# Mutating a helical minibinder against Septin-1

This site on rat Septin-1 asks a binder to handle two kinds of chemistry: a surface rich in aspartate and glutamate, and a helix that displays methionine and leucine side chains. Burying charged groups costs them their water, while nonpolar groups need a partner of matching shape. The starting design is a 71-residue minibinder that meets the site with two helices.

Target sequence: MDKEYVGFAALPNQLHRKSVKKGFDFTLMVAGESGLGKSTLINSLFLTNLYEDRQVPDASARTTQTLTIERRGVEIEEGGIKVKLTLVDTPGFGDSVDCSDCWLPVVRFIEEQFEQYLRDESGLNRKNIQDSRVHCCLYFISPFGRGLRPLDVAFLRAVHEKVNIIPVIGKADALLPRETQVLKQKIRDQLKEEEINIYQFPECDSDEDEEFKKQNEEMKENIPFAVVGSSEVVREGTRPVRGRRYSWGTVEVENPHHCDFLNLRRMLVQTHLQDLKEVTHDLLYEGYRARCLQSLARPGARDRASRSKLSRQSATEIPLPMLPLADTEKLIREKDEELRRMQEMLEKMQAQMQQSQAQGEQSDVL

Starting binder: MSEKKEFKKEVRRFIRQDKYRIKALKKLLKILIKSGNNSKEIRDLMKQIRRDIRKLKKSIKILRSFLKKVR

The predicted pose of the binder on its target:
């Protein structure tokens, strides 16, 4: 059986028709310790050198430039679909034990994007909101340790209710397959023990079909993705492949038996891009809005700060009682339309199946 | 069939979306209850949130029935 190449031509079908006209905004954050191959993986994922614009070819520039959060925009076009990819580089965590509170700037950055969206949603130009919210964070975990380190846990705990987290084991070619499975299981156990929510399919309902339940269970077993990135082309027999050559063999980036690169790319680009945006909007952003209401809804001790903030911004810009109602009413109206369209699609498919059966039964020509 | 698989994929996506929205609305409802604010505006908001949760639960039920009809 041949496995077709996974490229931007395989973008999710739900994006195809509408993305041609509007483009598709997506913000990907990359975080984790320095030296885990984050830049190499990103270049491998998108077949581009996104760091050329900074002219950062030497190591000293990379070291200094990780001190601040930086945003970079790239427009990518694949199969007629325009994708406006925004990369957010976060400062790399060194091995220093004094890298405390390095997550605070990241938390602030994520919340600032939520705040900007809230202001735009409340303002005059609601139809043309540019979505700068962080839709996904690839969090790189070291292959050299015994799982999540305290710094990993601290970072993930600070952001896991604010951004979709996809944990990634970087430089996975440092591990044997059995070692990789042990590390993945340890990390999954630690995430559960620490009550850290990562991005994944929700648990299946008992009434889902068995094929869907099996696929969902396989997805859970792939996380964290153990990946290798490479810009090198090596030859495996007569075929050039992206990979890394070692004395014991070749690790092929795009071979699913060698690493999870294709699984990660397929999940991120092909199957879950829209879902990542929807979770960001419907769950994580709404959590931010609810937390804002909590800080303003308390009578008493906060009245002076809340009144001062409200009088500066005007009560009409972000009225406390209206924020949740405006969003939920719009979403409910959209839900009714979605249900109607899905019912119509179901009836059309059932009619087409009956029509095809009648035509097939009438087909009698030699 | 590719069309059948795409339909199921979209239905499952909408079910996930409804579950996310219900979770967010329940969290908001908890916050409003804990606030101790009993103004008419807050009471009306809580009533609307409860109605929206019921509508989303009904939507999930309908969407599950679509999955059964496409088997």

All complexes here are modeled, and all binding outcomes are predictions rather than measurements. Each variant is built on and compared with the template, the best design up to that point.

Variant 1. The thing to know about K4V, R21V and I62S is that together they greatly weaken the predicted interaction. In the template, binder Arg21 on the first helix forms a salt bridge with target Asp282 and lies against Leu331, although it also sits near the like charge of Lys335. Binder Ile62 on the second helix meets target Leu339, while binder Lys4 only grazes target Met349. The variant has no reliable pose, so its contacts are unknown. Losing the salt bridge and a nonpolar contact plausibly hurts, but the effects cannot be separated.

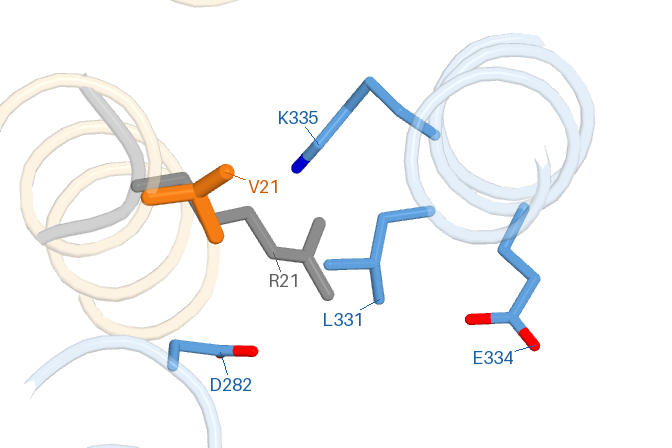
R21V laid onto the template's pose, with the old side chain gray, the new one orange, and target Asp282, Leu331, Glu334 and Lys335 blue. Dashes in these pictures mark polar contacts in a single prediction; the text counts only contacts that most of the models share.

Variant 2. With R13E, binding is expected to decrease relative to the template. Binder Arg13, on the first helix, rests against target Gln274 and pairs with Glu278. The model cannot place the variant with confidence, but the likely cause is charge reversal, which sets one carboxylate beside another.

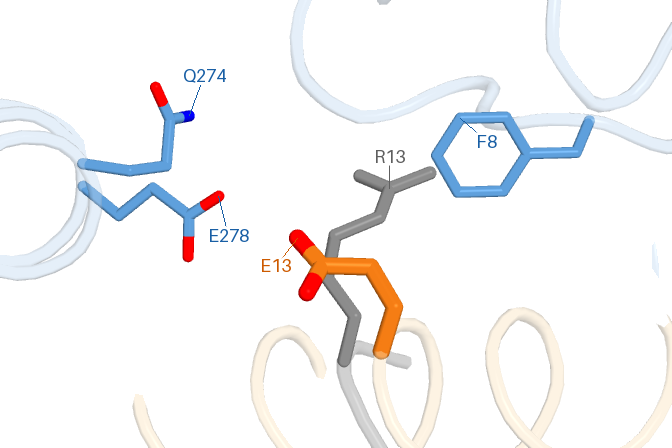
R13E with target Phe8, Gln274 and Glu278.

Variant 3. F7I and F14S are evaluated together. This binder is predicted to bind more weakly than the template. Both rings project from the binder's first helix, Phe7 onto target Met342, Met345, Leu346 and Met349, and Phe14 onto target Glu338 and Met342. No dependable pose emerges for the smaller replacements. Reduced nonpolar coverage may explain the loss, though it need not involve both positions.

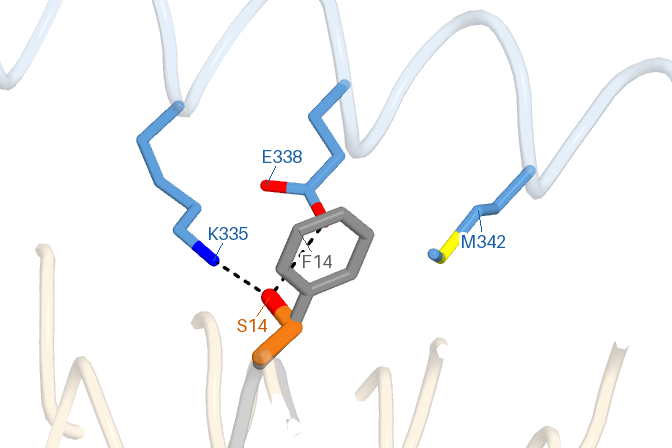
F14S with target Lys335, Glu338 and Met342.

Variant 4. The pair R21N and K69W sharply weakens the computed interaction. A neutral asparagine cannot reproduce the salt bridge from binder Arg21 to target Asp282. Near the end of the binder's second helix, tryptophan puts a rigid ring where the flexible Lys69 lies along target Leu346. Either change could be costly, and the variant's placement is too uncertain to say which.

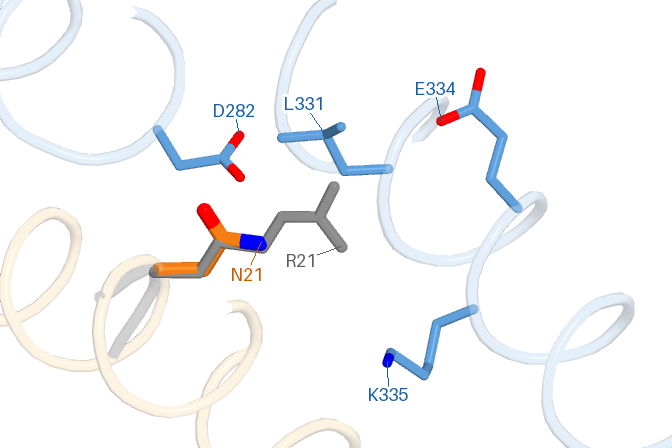
R21N laid onto the template's pose, with target Asp282, Leu331, Glu334 and Lys335.

Variant 5. Once D18H and V70I are introduced, binding is expected to fall below that of the template. Binder Asp18 forms a salt bridge with target Lys335, and binder Val70 touches target Met349. The new contacts are unresolved. Histidine gives up the complementary negative charge, a reasonable explanation, although the bulkier isoleucine may also contribute.

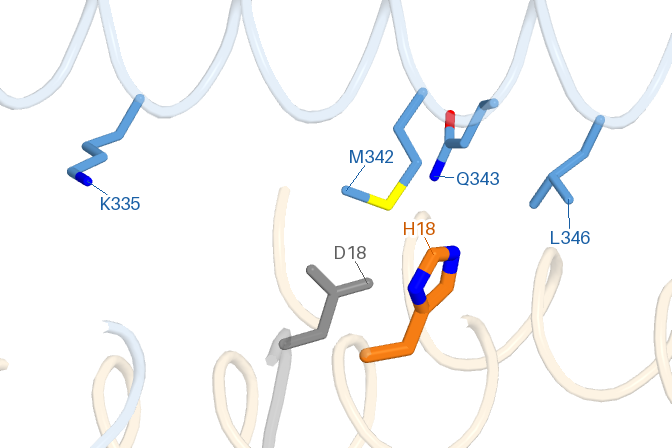
D18H with target Lys335, Met342, Gln343 and Leu346.

Variant 6. K9Q, R21L and F66N are evaluated together. This binder is predicted to bind far more weakly than the template. Binder Lys9 has no persistent partner, but Arg21 pairs with target Asp282, and binder Phe66 on the second helix covers target Met342, Gln343 and Leu346. The variant finds no convincing pose, perhaps because it loses both a charge pair and an aromatic contact. Valine, asparagine and leucine at position 21 all accompany large losses, though always alongside other mutations.

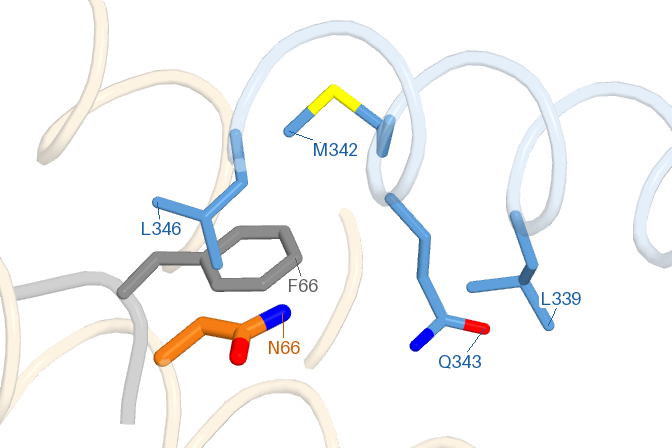
F66N with target Leu339, Met342, Gln343 and Leu346.

Variant 7. The thing to know about F14A is that it strengthens the predicted interaction. Where binder Phe14 presses on target Glu338 and Met342, alanine only brushes these residues and Lys335. Elsewhere, binder Val70 gains contact with target Leu346. A large ring beside charged groups may fit poorly, so its removal could let the helices settle. The result also casts suspicion on F7I in variant 3, though serine need not behave like alanine. F14A enters the template.

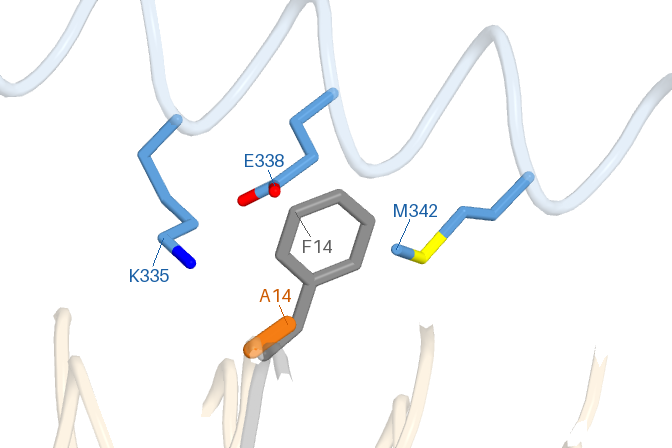
F14A with target Lys335, Glu338 and Met342.

Variant 8. With V11A and R12Y, binding is expected to increase relative to the template. Binder position 11 skims target Met342 both before and after. Binder Arg12 pairs with target Glu208 and touches Phe212. The tyrosine keeps the Phe212 contact, lies along the target loop at Glu203, Cys204 and Asp205, and hydrogen bonds to Asp209. A ring with a polar tip seems to suit this loop, although the mutation is not tested alone. Packing also shifts elsewhere: binder Lys27 reaches target Ala290, for example, while binder Lys23 eases away from target Leu283. Both mutations are carried forward.

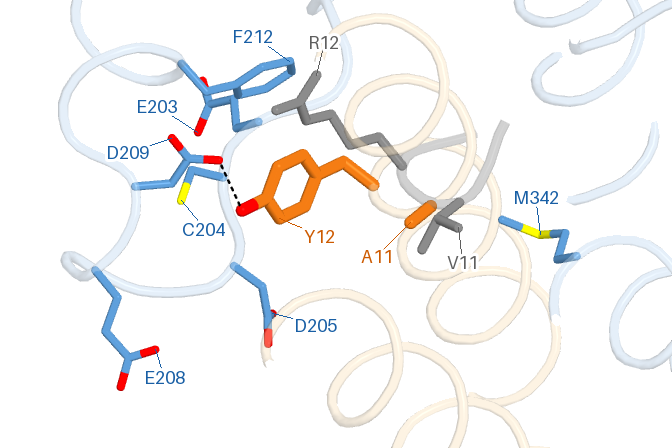
R12Y and V11A with target Glu203, Cys204, Asp205, Glu208, Asp209, Phe212 and Met342.

Variant 9. E3L, K23R and D52Q are evaluated together. This binder is predicted to bind more strongly than the template. Binder Glu3 hardly reaches target Met349 and Gln352, whereas leucine settles against Met345 and Met349, a natural match for their nonpolar side chains. On the second helix, binder Asp52 meets target Thr328 and Ile332; the longer, neutral glutamine contacts Leu325, Thr328 and Leu331 and hydrogen bonds to Thr328. Nearby, binder Arg51 gains a salt bridge with target Glu329. Binder position 23 stays at the fringe of target Leu283, so the gain more likely comes from position 3, position 52 or both. All three mutations join the template.

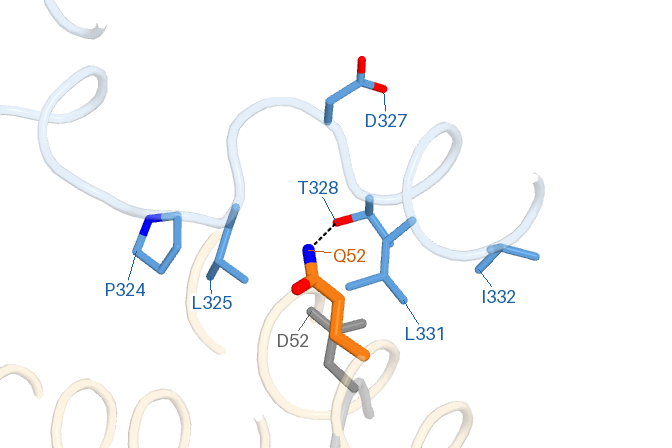
D52Q with target Pro324, Leu325, Asp327, Thr328, Leu331 and Ile332.

Variant 10. Together, A11R, Q52N and F66Y greatly weaken the modeled interaction. No trustworthy pose remains, so the explanations rest on the template. Asparagine may be too short to keep the hydrogen bond from binder Gln52 to target Thr328. Arginine adds bulk and charge where binder Ala11 sits near target Met342, and tyrosine adds a hydroxyl to a ring lying on target Leu339, Met342, Gln343 and Leu346. Any of these could contribute.

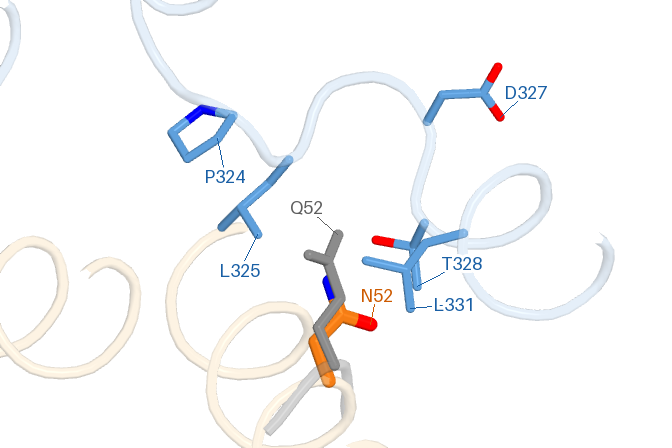
Q52N laid onto the template's pose, with target Pro324, Leu325, Asp327, Thr328 and Leu331.

Variant 11. Once I31L and S59F are introduced, binding is expected to drop far below that of the template. Binder Ile31, late in the first helix, rests on target Leu293 and Gln294. Binder Ser59, on the second, lightly touches target Lys335 and Leu339. Phenylalanine may crowd that space, and leucine branches differently from isoleucine, but without a reliable pose the contacts do not establish a cause.

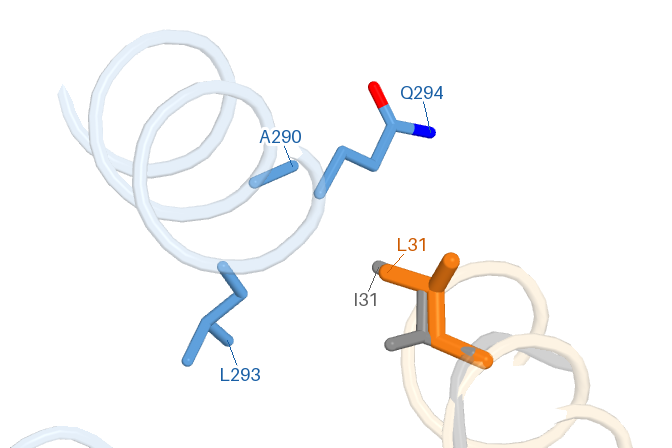
I31L laid onto the template's pose, with target Ala290, Leu293 and Gln294.

Variant 12. A14L, K27N and F66M are evaluated together. This binder is predicted to bind about as strongly as the template. Binder Leu14 restores packing against target Glu338 and Met342, while binder Asn27 loosens the contact with target Ala290. Binder Met66 retains target Met342, Gln343 and Leu346 but loses Leu339. Nonaromatic, nonpolar side chains appear tolerable at positions 14 and 66, although gains and losses may cancel. The template is unchanged.

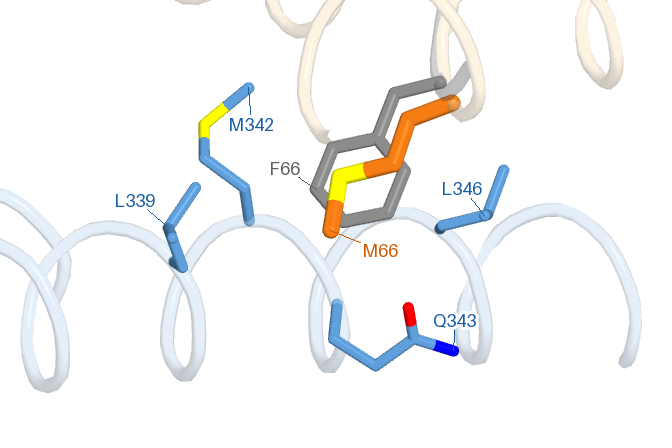
F66M with target Leu339, Met342, Gln343 and Leu346.

Variant 13. The thing to know about E10A, R23E and L45H is that they leave the predicted interaction about the same. Binder position 10 contacts target Met342 with either side chain, and binder position 23 loses only a glancing touch with target Leu283. On the second helix, His45 trades the leucine's contact with target Leu325 for Leu320 and Leu323 in the same loop, apparently a fair exchange. None of these mutations is kept.

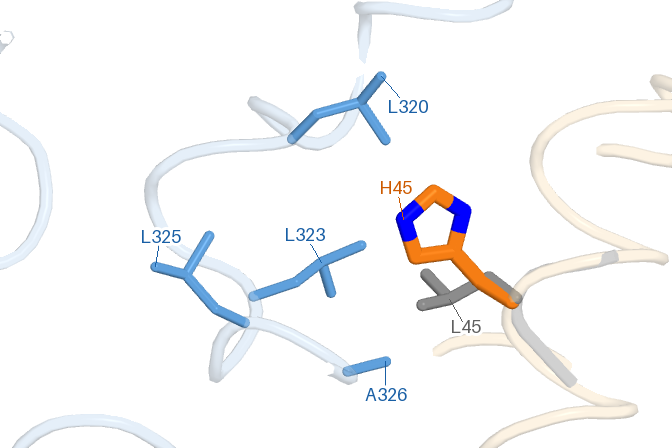
L45H with target Leu320, Leu323, Leu325 and Ala326.

Variant 14. With F7D, R13K and Q48H, binding is expected to decrease steeply relative to the template. Binder Phe7 sits among target Met342, Met345, Leu346 and Met349, where burying an aspartate is probably expensive. Binder Arg13 now bridges target Glu278 and Glu338, and binder Gln48 hydrogen bonds to target Thr328; lysine and histidine may not match those geometries. The variant cannot be placed reliably, and no single mutation can be blamed.

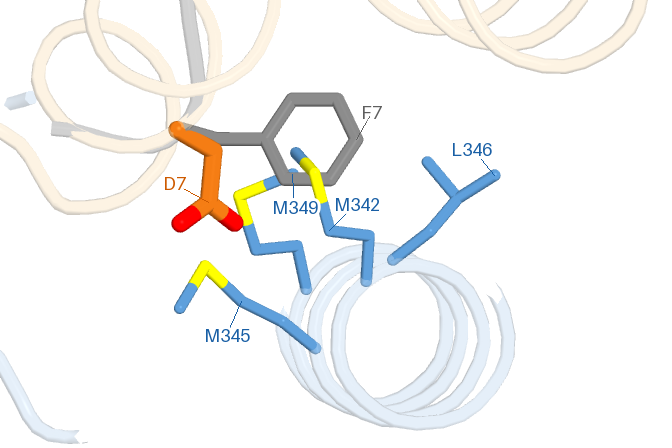
F7D laid onto the template's pose, with target Met342, Met345, Leu346 and Met349.

The best design overall is variant 9, carrying E3L, V11A, R12Y, F14A, K23R and D52Q. It is predicted to bind far better than the starting design, and its interface is modeled with confidence.

Final binder: MSLKKEFKKEAYRAIRQDKYRIRALKKLLKILIKSGNNSKEIRDLMKQIRRQIRKLKKSIKILRSFLKKVR

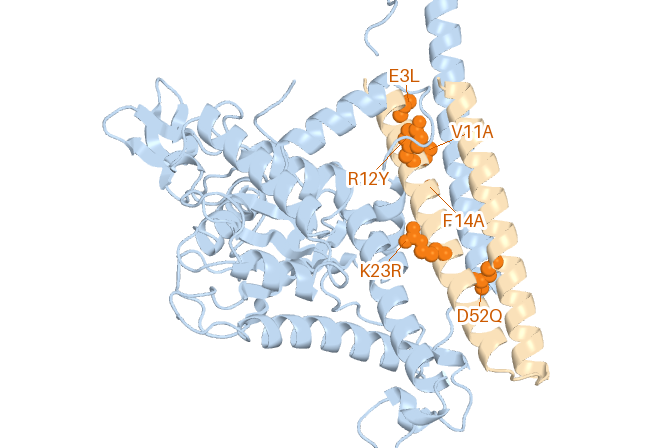
The final complex, with the target pale blue, the binder pale orange, and side chains that differ from the start as orange spheres.

Along the target helix from Leu339 to Met349, the predictions favor nonpolar coverage by binder Leu3, Phe7, Ile62, Leu63, Phe66 and Val70, with methionine apparently acceptable at 66. At binder position 14, on the charged edge of this patch, they prefer alanine to phenylalanine.

Across the charged surface, they favor complementary partners: binder Arg13 for target Glu278 and Glu338, binder Arg21 for target Asp282, and binder Asp18 for target Lys335. Binder Arg16, Lys19 and Arg64 also form salt bridges but are untested. Near the target's loops, the favored design uses side chains that both pack and hydrogen bond, namely binder Tyr12 and Gln52. Binder positions 10, 23, 27 and 45 appear more forgiving.

The predictions argue directly against glutamate at binder position 13. With less certainty, because the mutations come in groups, they discourage removing the charge at 18 or 21, placing small polar residues at 7 or 66, shortening Gln52, and adding bulk at 11 or 59.